# Mutating a minibinder against L-threonylcarbamoyladenylate synthase

The target is L-threonylcarbamoyladenylate synthase from Bacteroidota.

Target sequence: MANHFDLEPIITCLKNGGTILFPTDTIWGIGCDATRIEAVEKVFEIKKRDRHKPFVLLVSSVDMLKEYVEQVHPRVETLLAFHQRPLTIIYPKAKNLAPNACAADGSVAIRIVTDPFCQQLIASFAKPLVATSANIAGTPAPAHFGEISSSIIVGVNYVVKHRQMDKNMDQPSVIARIQPNGELEFIR

Starting binder: RKYVLVVYEDGSFKLHDLKTDEVLYESPSTNPTEEQIKDFIEEYFGVKPDIEVLNSDVYKFEVEN

Computed backbone of the complex, before any changes:
Amino acid sequence: MANHFDLEPIITCLKNGGTILFPTDTIWGIGCDATRIEAVEKVFEIKKRDRHKPFVLLVSSVDMLKEYVEQVHPRVETLLAFHQRPLTIIYPKAKNLAPNACAADGSVAIRIVTDPFCQQLIASFAKPLVATSANIAGTPAPAHFGEISSSIIVGVNYVVKHRQMDKNMDQPSVIARIQPNGELEFIR
Amino acid sequence: RKYVLVVYEDGSFKLHDLKTDEVLYESPSTNPTEEQIKDFIEEYFGVKPDIEVLNSDVYKFEVEN
């Protein structure tokens, strides 16, 4: 069977409020259930990250995205249908998410994943995942699994055994903010 | 001193110094059992430490240096 991933132990970990170390559509990340305050807090602790710097969230589709933001502007929806690079968009008003997964002003950074593994994982879990680079804050993001610090590996509840040998991971995503008129402001 | 041994999806493993991240040993793909990993650790360090088996084939332990 094509694209058969062993998702059950990953989903069990996430449902228990645990943290995972997993390959994303860009680079390896630390993840958790984005709707559970205590799970998101664990990721902040592992990263030693400033609580004022929220994470990127991953969803599997535009339909899923719409469950977690108040509005998706039609121009943005069209862009998402045709985007070819990993794209993170900061939406101005989040809903149904852990408050500590969002910025203080209620905004939230979300990416729709395109790779089969993350799509199947997130679709099966049916909730957005926190994703952040697999490094301690202030240190370089690892280019592949072999560069991930052992402190991160021992700190997460589950290490995903997929793409651990892949040295050709992508770069971090492009990030854009939505202006009130629906236009995008590219930040990186 | 604290160490971690990670078994990769291809059946190879790496032994790390947990403090420095230095890779102390890299194996070829041998697809080791848990018992074989514990035997490797005992042979490498000359002692049989208490080993915490964490999630997916991650082995954490401490050896007096």
């Amino acid at each position: 069977m094509a694209n058969h991933f062993d998702l059950e132990p990953i989903i069990t970990c996430l449902k228990n409020g645990g943290t995972i170390l997993f390959p994303t559509d860009t680079i390896w990340g630390i993840g958790c259930d984005a709707t559970r305050i205590e799970a998101v807090e664990k990721v902040f602790e592992i990263k030693k990250r400033d609580r004022h710097k929220p994470f990127v969230l991953l969803v599997s589709s535009v339909d899923m995205l719409k469950e977690y933001v108040e509005q998706v502007h039609p121009r943005v929806e069209t862009l998402l249908a045709f985007h070819q690079r990993p794209l993170t968009i900061i939406y101005p008003k989040a809903k149904n998410l852990a408050p500590n997964a969002c910025a203080a002003d209620g905004s939230v950074a979300i990416r729709i994943v395109t790779d089969p593994f993350c799509q199947q994982l997130i679709a099966s879990f049916a909730k957005p995942l926190v994703a952040t680079s697999a490094n301690i804050a202030g240190t370089p993001a690892p280019a592949h699994f072999g560069e991930i610090s052992s402190s991160i590996i021992v700190g997460v509840n589950y290490v995903v055994k997929h793409r651990q040998m892949d040295k050709n991971m992508d770069q971090p995503s492009v990030i854009a903010r939505i202006q009130p008129n629906g236009e995008l402001e590219f930040i990186r | 001193r604290k160490y971690v041994l990670v078994v990769y999806e291809d059946g190879s493993f790496k032994l790390h110094d947990l403090k420095t991240d230095e890779v102390l040993y890299e194996s070829p793909s041998t697809n080791p059992t848990e018992e074989q990993i514990k035997d490797f650790i005992e042979e490498y360090f000359g002692v049989k430490p208490d080993i915490e088996v964490l999630n997916s084939d991650v082995y954490k332990f401490e050896v007096e240096n």

Every structure and binding outcome here is a computed prediction, and none has been measured.

## Design 1: Positions 9 and 54

Lysine in place of the binder's Glu9, with proline in place of Leu54, brings a large predicted loss of binding. Originally, Glu9 hydrogen-bonds to the target backbone at Arg163, Gln164 and Met165, while Leu54 rests against the target's Val154. The mutant has no reliable pose. Lysine reverses a charge and proline can disrupt a strand, so either could be responsible.

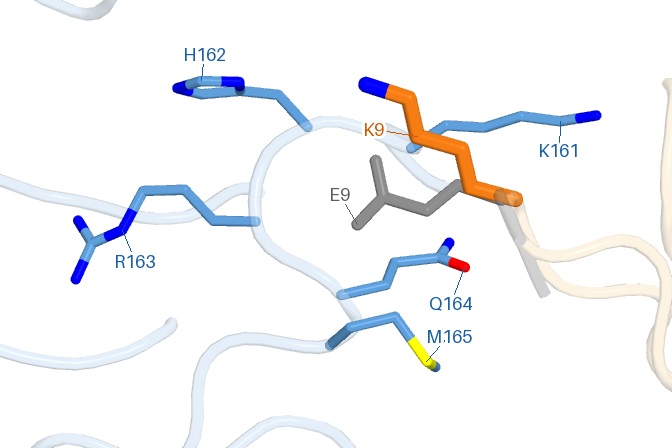
Lysine in place of Glu9 near target residues Lys161 to Met165, with the old side chain gray, the new one orange and the target's residues blue. Only one of the repeated predictions is pictured each time, with dashes for its possible hydrogen bonds; the text follows the consensus of the predictions, so the two can differ.

## Design 2: Position 9

If threonine alone goes in place of the binder's Glu9, predicted binding is severely impaired. Again, no dependable pose emerges. Glutamate's carboxylate suits the backbone NH groups of the target's loop, and threonine probably lacks both the reach and the charge to stand in.

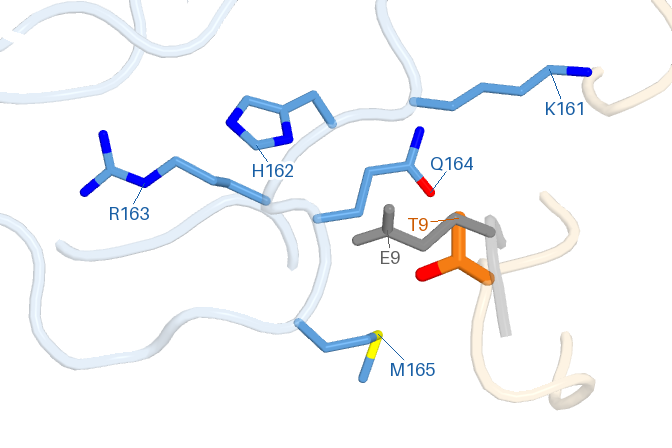
Threonine in place of Glu9, with target residues Lys161 to Met165.

## Design 3: Position 16

With arginine in place of the binder's His16, predicted affinity improves. Histidine only grazes the target's Ser150, whereas arginine hydrogen-bonds to the target backbone at Gly146 and Ile148. Its long side chain is well suited to reaching carbonyl oxygens, which seems to outweigh contacts lost by the binder's Val4, Asp21 and Asn55. This becomes the best design so far.

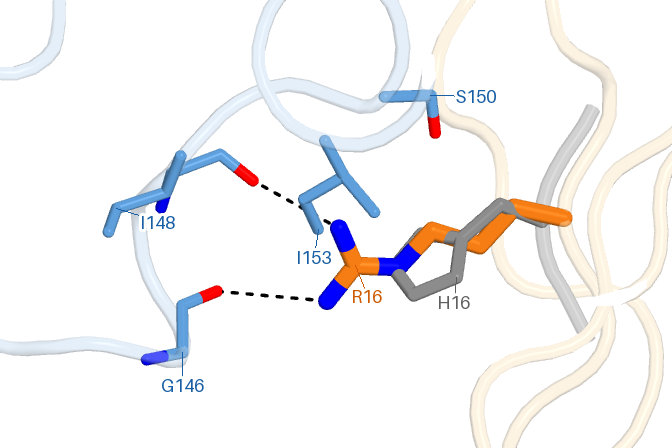
Arginine in place of His16, with the target's Gly146, Ile148, Ser150 and Ile153.

## Design 4: Positions 14 and 58

Arginine in place of the binder's Lys14, with isoleucine in place of Val58, brings a predicted gain in binding. Lys14 has no stable target contact, and arginine merely brushes the target's Met165. Isoleucine keeps valine's contact with the target's Ile153 and also reaches Val159. Fuller hydrophobic packing is a plausible cause, but neither mutation is tested alone. Both join Arg16 in the best design so far.

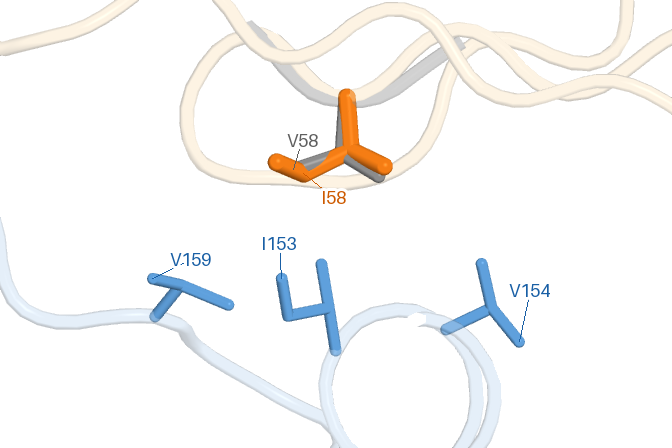
Isoleucine in place of Val58, with the target's Ile153, Val154 and Val159.

## Design 5: Position 10

If glutamine goes in place of the binder's Asp10, predicted binding weakens. Both residues touch the target's Met165, but the neighboring Glu9 stops nestling against it, and the binder's Arg16 loses its hydrogen bond to the target's Gly146. The effect may be indirect, with aspartate helping to shape the binder's loop. Asp10 stays.

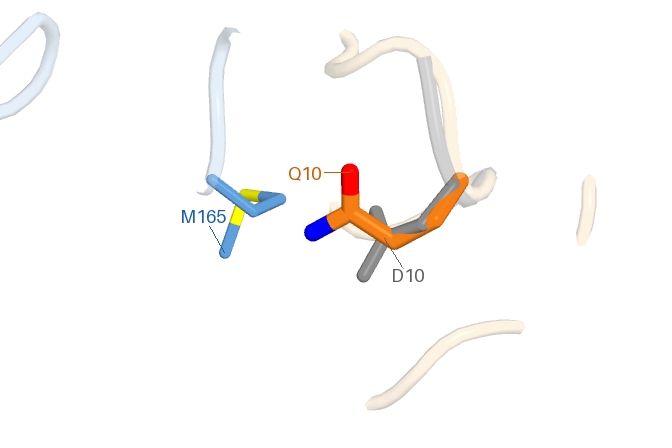
Glutamine in place of Asp10, beside the target's Met165.

## Design 6: Position 58

For the design with threonine in place of the binder's Ile58, predicted affinity declines. Isoleucine sits against the target's Ile153 and Val159, while threonine only skims Ile153 and Val154. A smaller, polar side chain is probably a poor match for this greasy patch.

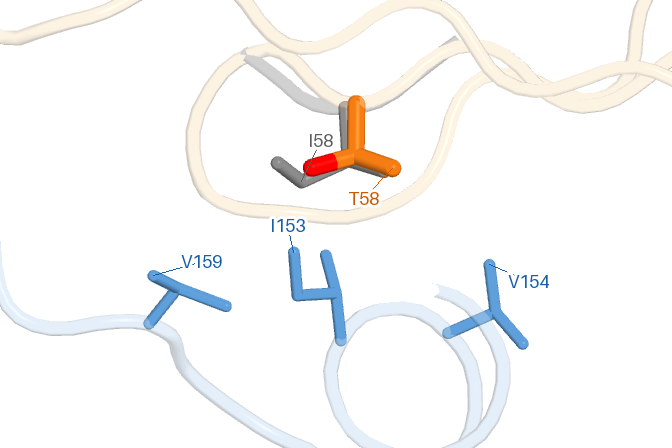
Threonine in place of Ile58, with the target's Ile153, Val154 and Val159.

## Design 7: Position 21

Tyrosine in place of the binder's Asp21 causes a steep predicted loss of binding. Aspartate hydrogen-bonds to the target's Ser149 and Ser150, including the Ser150 backbone, whereas the mutant cannot be placed reliably. A small carboxylate suits these serines at the start of a helix, and a bulky ring is unlikely to reproduce its geometry.

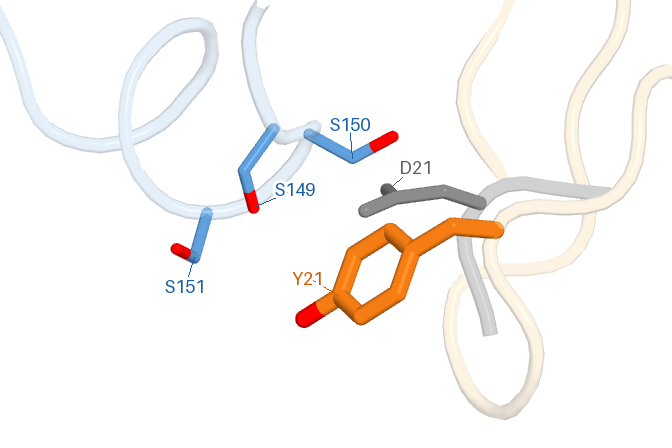
Tyrosine in place of Asp21, laid onto the earlier design's pose, with the target's Ser149, Ser150 and Ser151.

## Design 8: Position 9

If leucine goes in place of the binder's Glu9, predicted binding falls sharply. Leucine's side chain cannot form hydrogen bonds, and glutamate's network gives way to faint contact with the target's Lys161 and Gln164. The binder's Val7 also loses its backbone hydrogen bond to Lys161, suggesting that Glu9 steadies the adjoining strand.

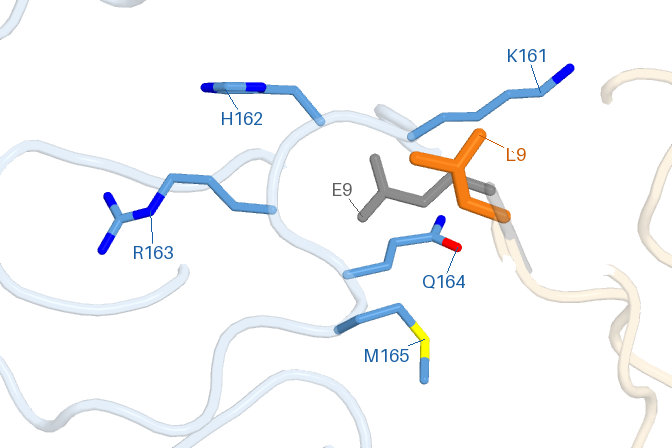
Leucine in place of Glu9, with target residues Lys161 to Met165.

## Design 9: Position 58

With methionine in place of the binder's Ile58, predicted affinity drops. Both side chains meet the target's Ile153 and Val159, so the local contacts do not explain the result, although the binder's Glu9 loses its packing against the target's Met165. Flexible methionine may sit less firmly on this strand than branched isoleucine.

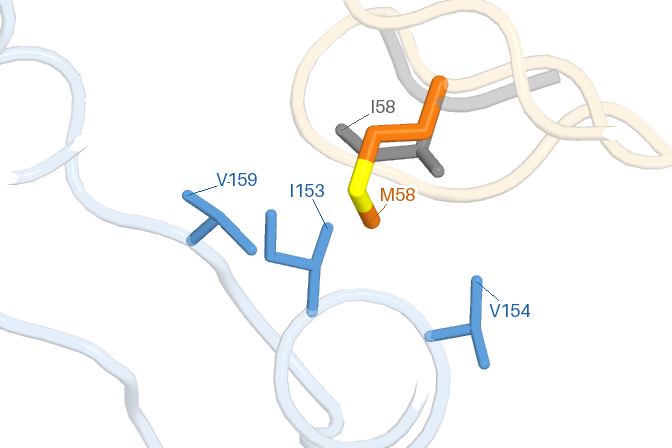
Methionine in place of Ile58, with the target's Ile153, Val154 and Val159.

## Design 10: Position 58

Phenylalanine in place of the binder's Ile58 brings a large predicted loss of binding. The ring still contacts the target's Ile153 and Val159, so no missing partner accounts for it. Taken together, the mutations here suggest that shape matters as well as hydrophobicity. Ile58 stays.

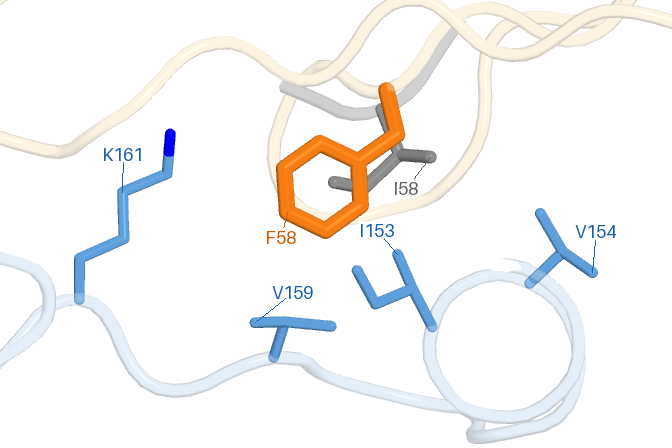
Phenylalanine in place of Ile58, with the target's Ile153, Val154, Val159 and Lys161.

## Design 11: Position 8

If aspartate goes in place of the binder's Tyr8, predicted binding is much weaker. Tyrosine lies against the target's Phe145 and Met165, but aspartate reaches only Met165. The binder's Arg16 also loses its hydrogen bond to the target's Gly146. A short, charged side chain probably leaves this nonpolar surface poorly covered.

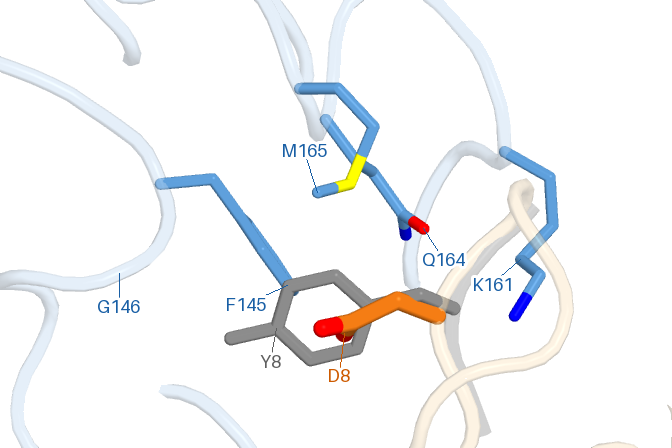
Aspartate in place of Tyr8, with the target's Phe145, Gly146, Lys161, Gln164 and Met165.

## Design 12: Position 56

For the design with tryptophan in place of the binder's Ser56, predicted affinity declines. Serine touches the target's Val159 and hydrogen-bonds to its backbone. Tryptophan leans on the target's Lys161 instead, which apparently does not repay the lost bond.

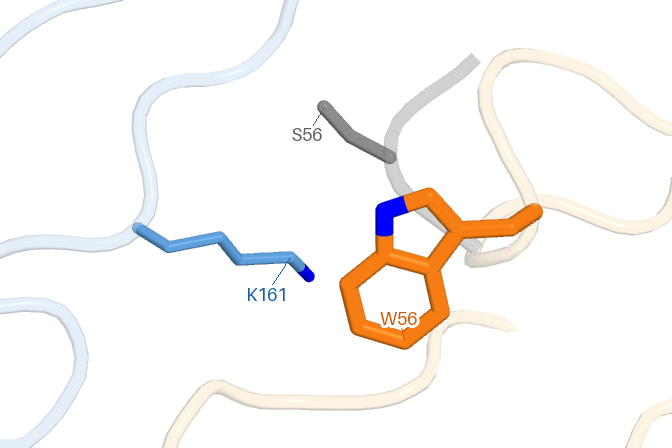
Tryptophan in place of Ser56 near the target's Lys161, with the old binder laid onto the new pose.

## Design 13: Position 9

Tyrosine in place of the binder's Glu9 leads to a major predicted loss of binding. It keeps contact with the target's Lys161 and a main-chain hydrogen bond to Gln164, but glutamate's side-chain bonds to the target backbone disappear. Every replacement tried here removes the carboxylate, which appears to be what this site needs.

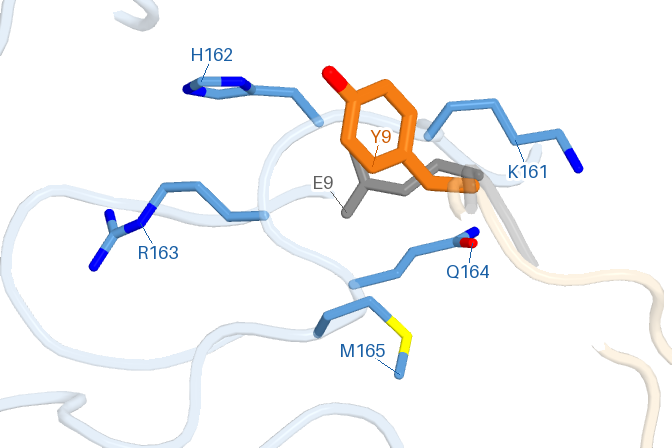
Tyrosine in place of Glu9, with target residues Lys161 to Met165.

## Design 14: Positions 16 and 56

If the binder takes tyrosine in place of Arg16 and glycine in place of Ser56, predicted binding is heavily impaired. Tyrosine rests on the target's Ser150 without arginine's bonds to Gly146 and Ile148. Glycine only brushes the target's Tyr158, Val159 and Lys161, losing serine's bond to Val159. Both mutations give up hydrogen bonds to the target backbone, and their shares of the loss cannot be separated.

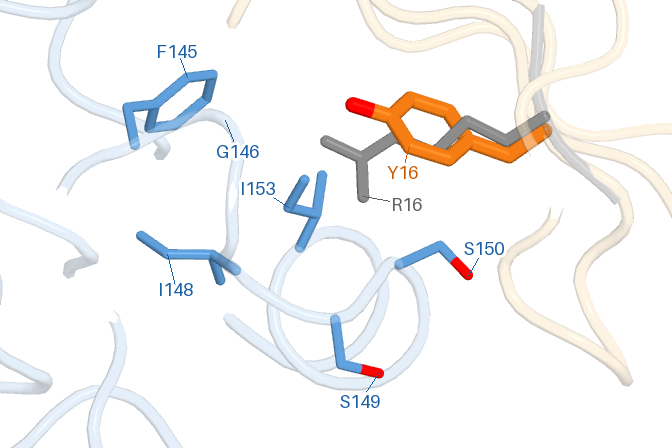
Tyrosine in place of Arg16, with the target's Phe145, Gly146, Ile148, Ser149, Ser150 and Ile153.

## Design 15: Position 10

With threonine in place of the binder's Asp10, predicted affinity declines steeply. Threonine still touches the target's Met165, but the binder's Glu9 loses its packing and hydrogen bond there. The binder's Arg14 also ends up near the target's like-charged Lys167. As with glutamine, replacing aspartate seems to unsettle its neighbor.

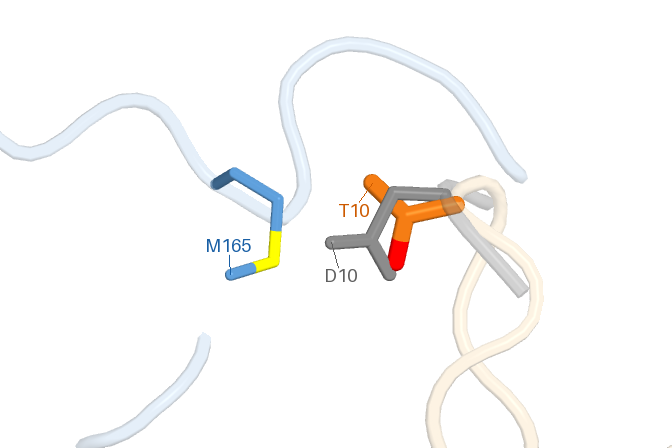
Threonine in place of Asp10, beside the target's Met165.

## Design 16: Position 8

Tryptophan in place of the binder's Tyr8 brings a predicted gain in binding. It keeps tyrosine's contacts with the target's Phe145 and Met165 and extends to Gly146 and Gln164. The broader ring probably covers this surface more fully, even though the binder's Val6 loses touch with Phe145. This mutation is kept.

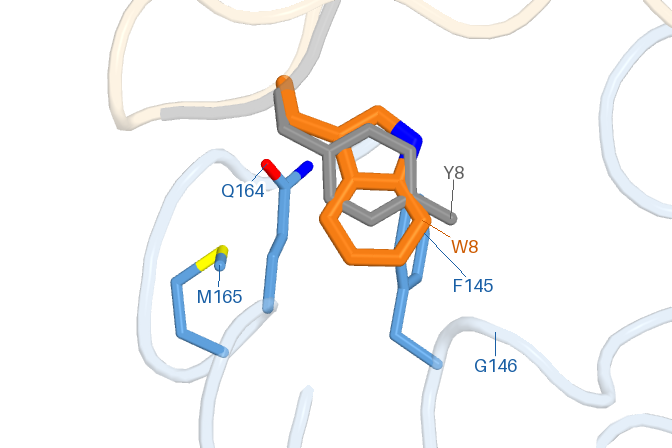
Tryptophan in place of Tyr8, with the target's Phe145, Gly146, Gln164 and Met165.

## What this target wants from a binder

Design 16 is the best overall, carrying Trp8, Arg14, Arg16 and Ile58. It is predicted to bind far better than the starting binder, with a confidently modelled interface.

Final binder: RKYVLVVWEDGSFRLRDLKTDEVLYESPSTNPTEEQIKDFIEEYFGVKPDIEVLNSDIYKFEVEN

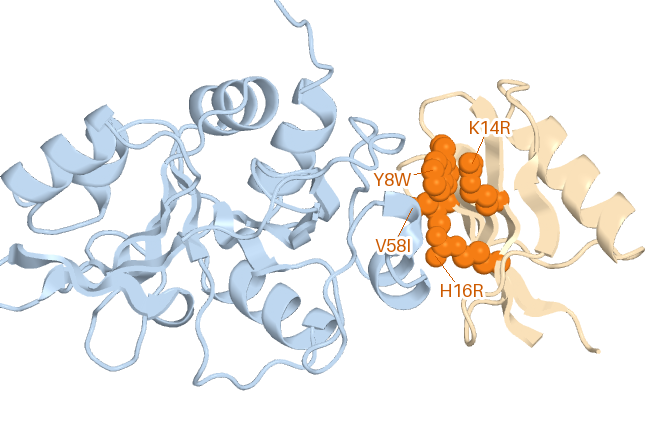
The final complex, with the target pale blue, the binder pale orange and the side chains that differ from the start as orange spheres.

The predictions favor side chains that hydrogen-bond to the target's exposed backbone. The binder's Glu9 serves the loop from Arg163 to Met165, apparently supported by Asp10. Likewise, Arg16 reaches the target's Gly146 and Ile148, Asp21 engages its Ser149 and Ser150, and Ser56 meets its Val159.

They also favor well-fitted nonpolar packing: a broad aromatic at binder position 8 against the target's Phe145 and Met165, and isoleucine at position 58 against its Ile153 and Val159. The value of the binder's Arg14 on its own remains unknown.

On these predictions, avoid removing the binder's carboxylates at positions 9, 10 and 21, putting a small charged residue at 8, or trading hydrogen bonds for bulk at 56. At 58, avoid polar, flexible or aromatic substitutes for isoleucine.